# Substitutions in a minibinder against a DUF924 protein

The target is a DUF924-domain-containing protein from Penicillium subrubescens.

Target sequence: MAPKTYKDVLDFWFGAKSSRDYLRPKPFWYGSPADDKYVRKHLSECYEAARDGTLDHWRVRGKGEGALTLILLLDQVPRNIFRDTPEAYATDSKAVSVSRYAIERDSL

Starting binder sequence: MLKPREIAEAALARFKEEQPDYKNMSPEEATEALYDYFLKQAEENGVSEDDEELQGYMRAVLVLFQNFELRRRQ

Structure prediction before any mutation:
Amino acid sequence: MAPKTYKDVLDFWFGAKSSRDYLRPKPFWYGSPADDKYVRKHLSECYEAARDGTLDHWRVRGKGEGALTLILLLDQVPRNIFRDTPEAYATDSKAVSVSRYAIERDSL
Amino acid sequence: MLKPREIAEAALARFKEEQPDYKNMSPEEATEALYDYFLKQAEENGVSEDDEELQGYMRAVLVLFQNFELRRRQ
């Protein structure tokens, strides 16, 4: 089932805070076509929402967690979902804008 | 002793200083190496790697590292 909140996305990407591998780099971040299919299944809807602006309010939510999630969805996730296609980079400028916004506000 | 935020930021700075060729590593290799710097920096400052505040800043640094340092290199 696709994640519905920025916390759900972060839990998917980094693991649950109670897990032994929390924050440790995950093989699926850089992985095979099967790993990319796994990311696509869980995060495509969130990516499309981030791309289309309906999640822009996340950039001020959760003491930086919302902004961080937007950056992840706009930078890393499309590289997994649309690997080797131009769509992989389609939201790069928006990801940079969110990153600069969050850094300038010292919210991360 | 550094605070959790300062630990995470110092770990990145130290990684970049001591591993100046990190941009030539694979993203997986670079990220794993940076993670080891988080652990080393936390230990040197007497902060548990499981400290919740530290983990929050580590997560932020990891995302920004991928965004600004590994994938947006010109």
């Amino acid at each position: 089932m696709a994640p519905k909140t920025y916390k759900d996305v972060l839990d998917f990407w980094f693991g649950a805070k109670s897990s032994r591998d929390y924050l440790r780099p995950k093989p699926f971040w850089y992985g095979s076509p099967a790993d990319d299919k796994y990311v696509r299944k869980h995060l495509s809807e969130c990516y499309e929402a981030a791309r289309d602006g309906t999640l822009d309010h996340w950039r001020v939510r959760g003491k930086g967690e919302g902004a961080l999630t937007l950056i992840l969805l706009l930078d890393q996730v499309p590289r997994n979902i649309f690997r080797d296609t131009p769509e992989a980079y389609a939201t790069d400028s928006k990801a940079v804008s969110v990153s600069r916004y969050a850094i300038e506000r010292d919210s991360l | 002793m550094l605070k959790p935020r300062e630990i995470a930021e110092a770990a990145l700075a130290r990684f970049k200083e001591e591993q100046p060729d990190y941009k030539n590593m694979s993203p997986e290799e670079a990220t794993e190496a940076l993670y080891d710097y988080f652990l080393k920096q936390a230990e040197e400052n007497g902060v548990s790697e499981d400290d919740e505040e530290l983990q929050g800043y580590m997560r932020a640094v990891l995302v920004l590292f991928q965004n600004f340092e590994l994938r947006r290199r010109q």

All structures and changes in binding described here are computed predictions, unconfirmed by measurement.

## Y35W and L64K

The first design puts Y35W and L64K into the starting binder and is expected to bind far more weakly. W35 keeps the tyrosine's contacts with target L23 and R24 but loses P25, while K64 gives up the leucine's hydrophobic contact with target L108. Either substitution could be responsible. The start remains the parent sequence, the best so far and the basis for the next design.

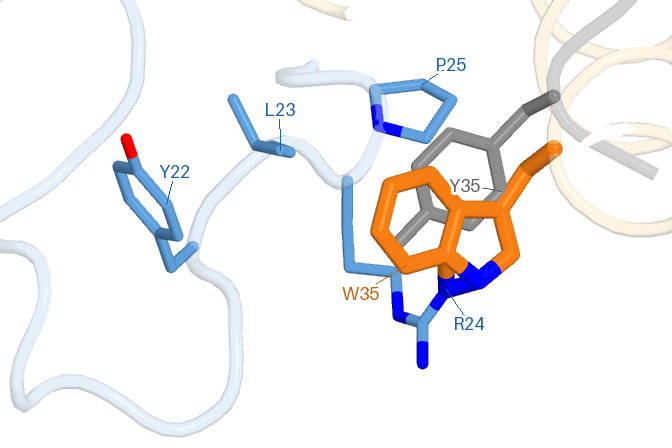
Y35W beside target Y22, L23, R24 and P25, with the old side chain gray, the new one orange and target residues blue. These views use one predicted model apiece and draw its polar contacts as dashes; the text goes by what most predictions agree on, which may be fewer bonds.

## R5M

R5M is expected to hurt binding badly. From the binder's first helix, R5 forms a salt bridge with target D106. Methionine has no charge to offer the carboxylate and finds no lasting partner, which suggests that this ion pair is an important anchor.

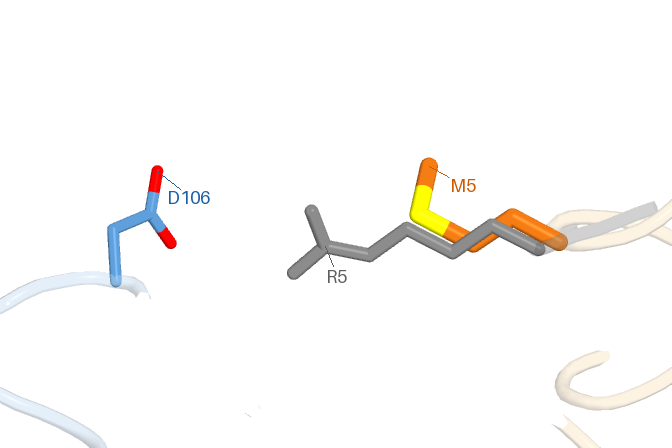
R5M with target D106.

## L64Y

With L64Y, predicted binding is much weaker. The leucine, on binder helix 3, rests against target L108, whereas tyrosine makes no stable contact. Binder Y35 and R59 also lose contacts, so the larger ring may disturb how the helices sit.

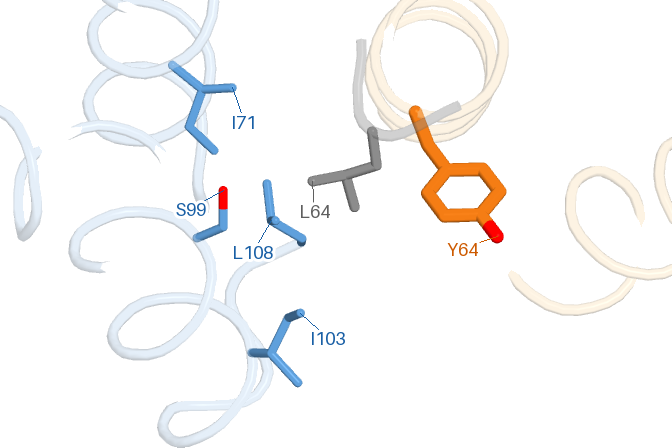
L64Y among target I71, S99, I103 and L108.

## E32A and Y35D

Together, E32A and Y35D leave predicted binding about the same and are not kept. On binder helix 2, alanine only grazes target P25, which E32 lay against. D35 loses the tyrosine's contact with target L23 but forms a salt bridge with R24, perhaps offsetting the lost packing.

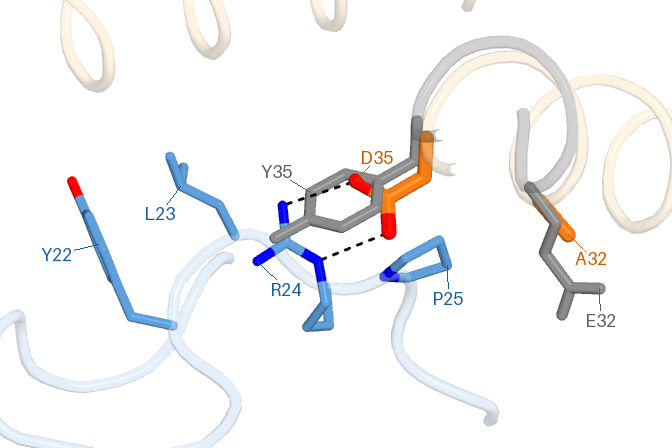
E32A and Y35D beside target Y22, L23, R24 and P25.

## R71H

The R71H design is expected to be a stronger binder and becomes the parent sequence. Arginine at the end of binder helix 3 has no settled partner. Histidine lies against target D75, Q76 and R79 and hydrogen-bonds to the first two, while binder N67 gains a backbone hydrogen bond to D75. A compact ring that can donate and accept hydrogen bonds seems well suited to this patch of mixed charge.

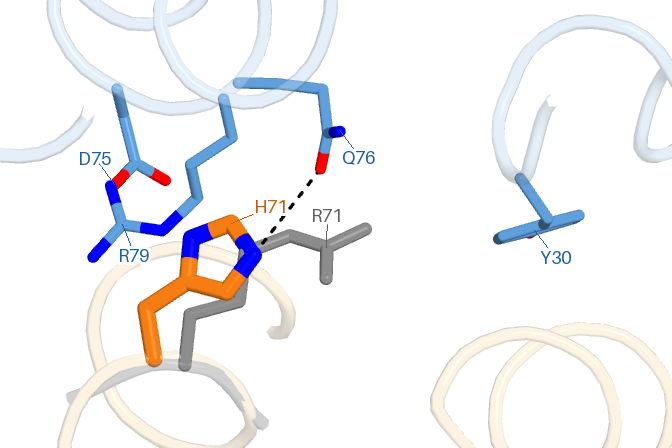
R71H with target Y30, D75, Q76 and R79.

## R59N

R59N is expected to make little difference, and the parent sequence stands. On binder helix 3, arginine touches target L10, F14, L23 and L68, hydrogen-bonds to Y22 and pairs with E65, but sits near the positive K17. Asparagine retains only F14. Relief from that repulsion, along with new packing elsewhere, may balance the losses.

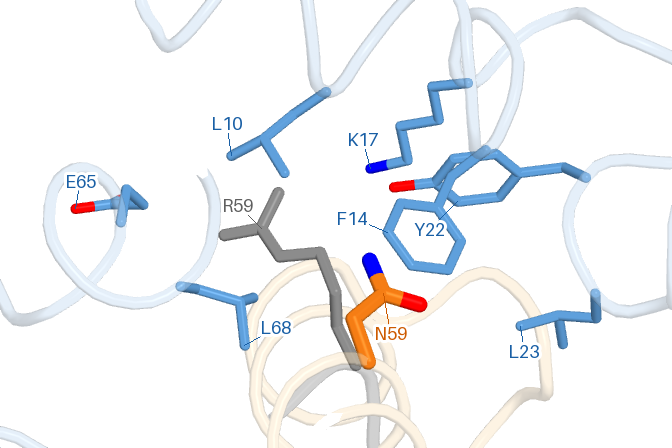
R59N among target L10, F14, K17, Y22, L23, E65 and L68.

## H71K

Predicted binding is far weaker with H71K. Lysine holds none of the histidine's contacts with target D75, Q76 and R79, and binder N67 loses its backbone hydrogen bond. Like the original arginine, it is long and positive, and may be repelled by target R79.

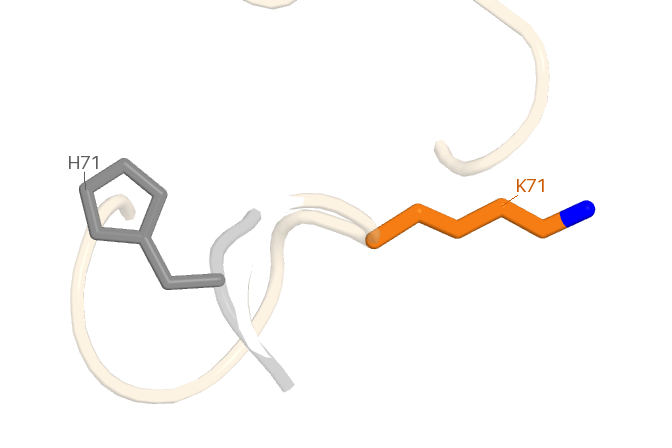
H71K, with the old binder laid onto the new pose and no target residue near enough to draw.

## Q66D

The Q66D design is expected to bind about as well as the parent sequence and is set aside. Glutamine on binder helix 3 hydrogen-bonds to target Q76, while the shorter aspartate only brushes D75 and Q76. That hydrogen bond appears dispensable.

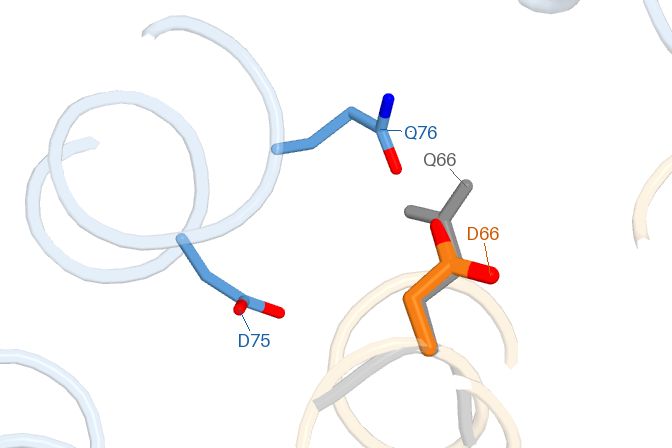
Q66D beside target D75 and Q76.

## R59Q and L64M

Combining R59Q and L64M brings no real change in predicted binding, so neither is carried forward. Q59 keeps target L10, F14 and L23 but sheds the arginine's charge interactions, both favorable and unfavorable. M64 preserves the leucine's contacts with target I103 and L108 and adds S99, suggesting that a flexible hydrophobic chain fits where tyrosine does not.

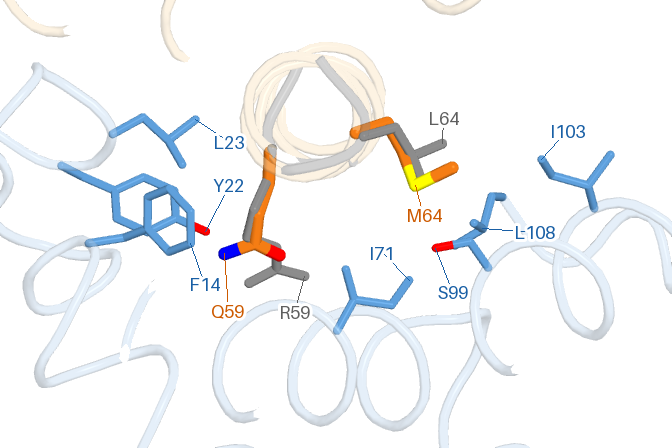
R59Q and L64M with target F14, Y22, L23, I71, S99, I103 and L108.

## E28V and R72E

E28V with R72E is expected neither to help nor to hurt, and the parent sequence stays. On binder helix 2, valine leans on target Y30 as glutamate does. In the binder's tail, R72 only skims target V96, so little is lost when E72 finds no partner.

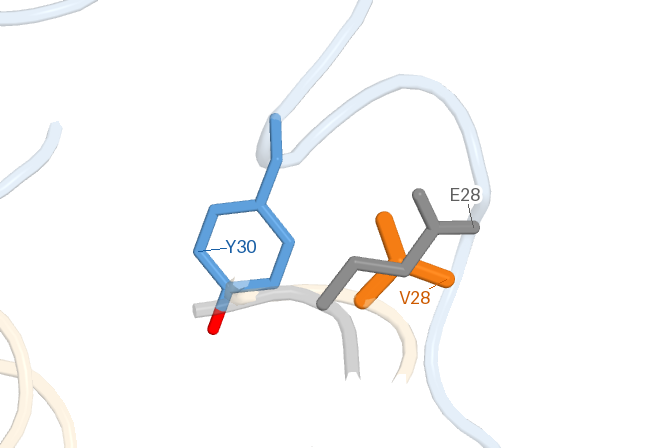
E28V beside target Y30.

## F68L and H71D

With F68L and H71D, predicted binding is essentially unchanged, and the pair is not adopted. L68 keeps target S99 and trades I103 for V96. D71 loses the histidine's hydrogen bonds and sits near the negative target D75, but gains a salt bridge and a backbone hydrogen bond with R79. These effects may cancel, though the two substitutions cannot be separated.

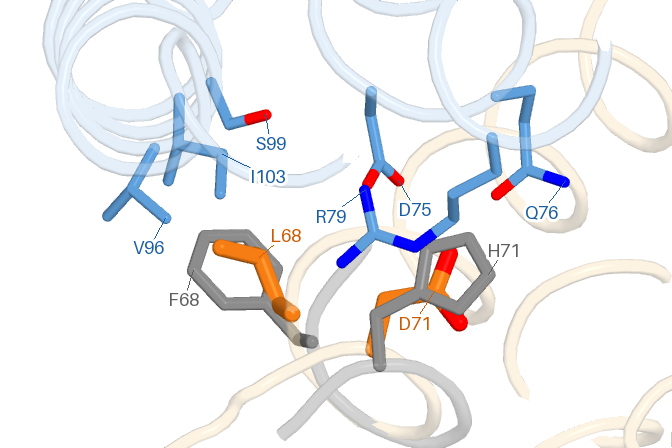
F68L and H71D with target D75, Q76, R79, V96, S99 and I103.

## R59M

R59M is expected to help, and it joins R71H in the parent sequence. Methionine keeps the arginine's packing against target L10, F14, L23 and L68 without placing a charge near K17. It gives up the polar links to target Y22 and E65, so the pocket seems mainly to reward hydrophobic filling. Asparagine and glutamine also remove the charge, but they are polar and reach less of the pocket.

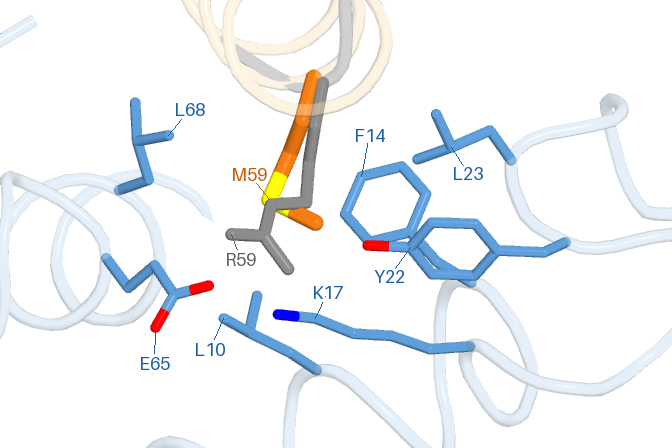
R59M among target L10, F14, K17, Y22, L23, E65 and L68.

## H71L

The H71L design is expected to be a much weaker binder. Leucine still touches target Q76 and R79 and makes a backbone hydrogen bond with R79, but loses the histidine's packing and hydrogen bond with D75. Binder Q66 also loses its bond to target Q76. This polar patch probably needs a side chain with matching polar groups.

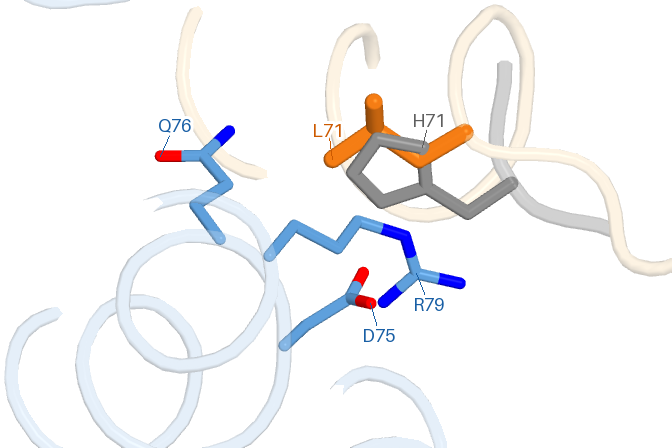
H71L with target D75, Q76 and R79.

## E28Q and R73L

Predicted binding is stronger with E28Q and R73L, and both enter the parent sequence. Q28 rests on target Y30 just as glutamate does. In the binder's tail, where R73 has no lasting contact, leucine settles against target D92 and V96, and the neighboring binder Q74 gains a backbone hydrogen bond to target R100. The contacts point toward R73L, but neither substitution is tested alone.

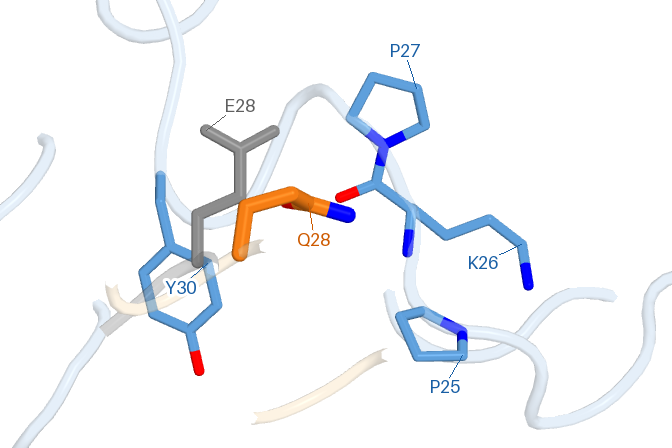
E28Q beside target P25, K26, P27 and Y30.

## P27L and E49D

P27L with E49D is expected to hurt. On binder helix 2, leucine keeps the proline's contact with target Y30. In the following loop, the shorter D49 loses the glutamate's salt bridge to target R24. The bridge from binder R5 to target D106 also disappears. These lost ion pairs may explain the decline, though it cannot be assigned to either substitution.

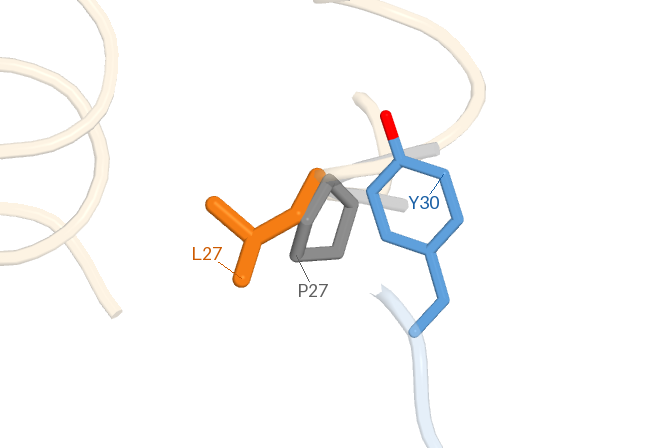
P27L beside target Y30.

## L39A

L39A leaves predicted binding about level and is not retained. The leucine on binder helix 2 only grazes target R24, so trimming it to alanine, which makes no stable contact, removes little from the interface.

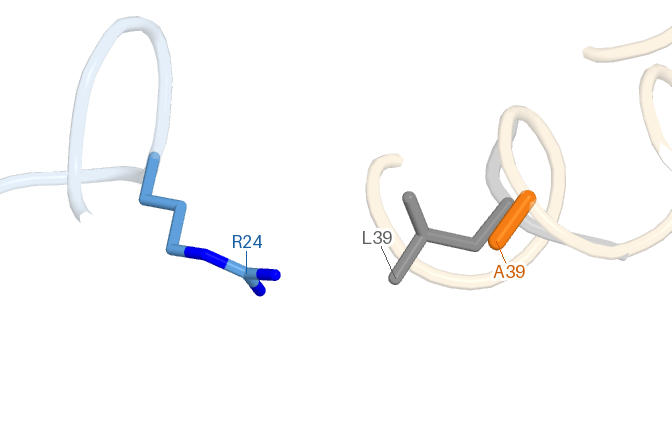
L39A with target R24.

## R5F and L39R

The design carrying R5F and L39R is expected to be a far weaker binder. F5 loses the salt bridge with target D106, as methionine does. R39 puts a positive charge near target R24, whose bridge to binder E49 is lost. Both may contribute, although R5M suggests that removing the arginine could be enough.

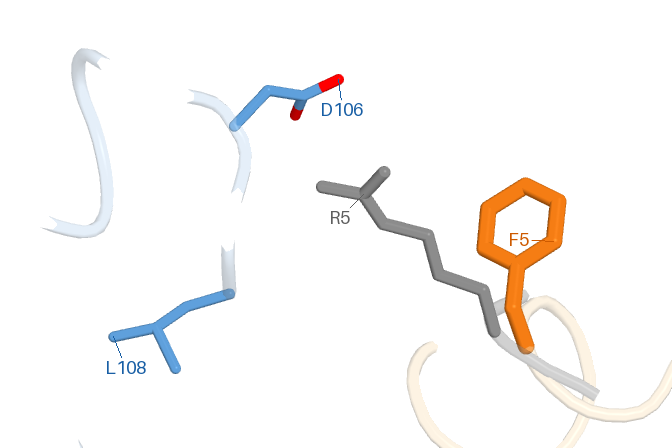
R5F with target D106 and L108.

## The design with E28Q, R59M, R71H and R73L

The best design carries E28Q, R59M, R71H and R73L. It is expected to be a far stronger binder than the start, and its interface is modelled with confidence.

Final binder sequence: MLKPREIAEAALARFKEEQPDYKNMSPQEATEALYDYFLKQAEENGVSEDDEELQGYMMAVLVLFQNFELHRLQ

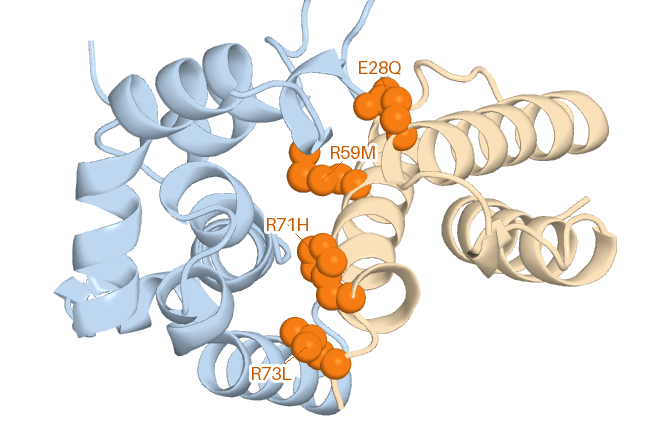
The whole final complex, with the target pale blue, the binder pale orange and the side chains that differ from the start as orange spheres.

The predictions favor a binder whose third helix presents a hydrophobic face: methionine at 59 in the pocket of target L10, F14, L23 and L68, and leucine or methionine at 64 against target L108. Binder V63 and N67 also line this interface, though neither is varied. At 71, histidine does best against target D75, Q76 and R79, with aspartate tolerated alongside F68L.

Around this core, the predictions favor arginine at binder position 5 for target D106. Less certainly, they favor glutamate at 49 for target R24 and leucine at 73 for target V96. Binder positions 28, 32 and 66 appear more forgiving. The changes to avoid are removing R5, placing tyrosine at 64, and placing a long positive chain or leucine at 71. Positive charges at 39 and 64 are also suspect, although each appears only with a second substitution.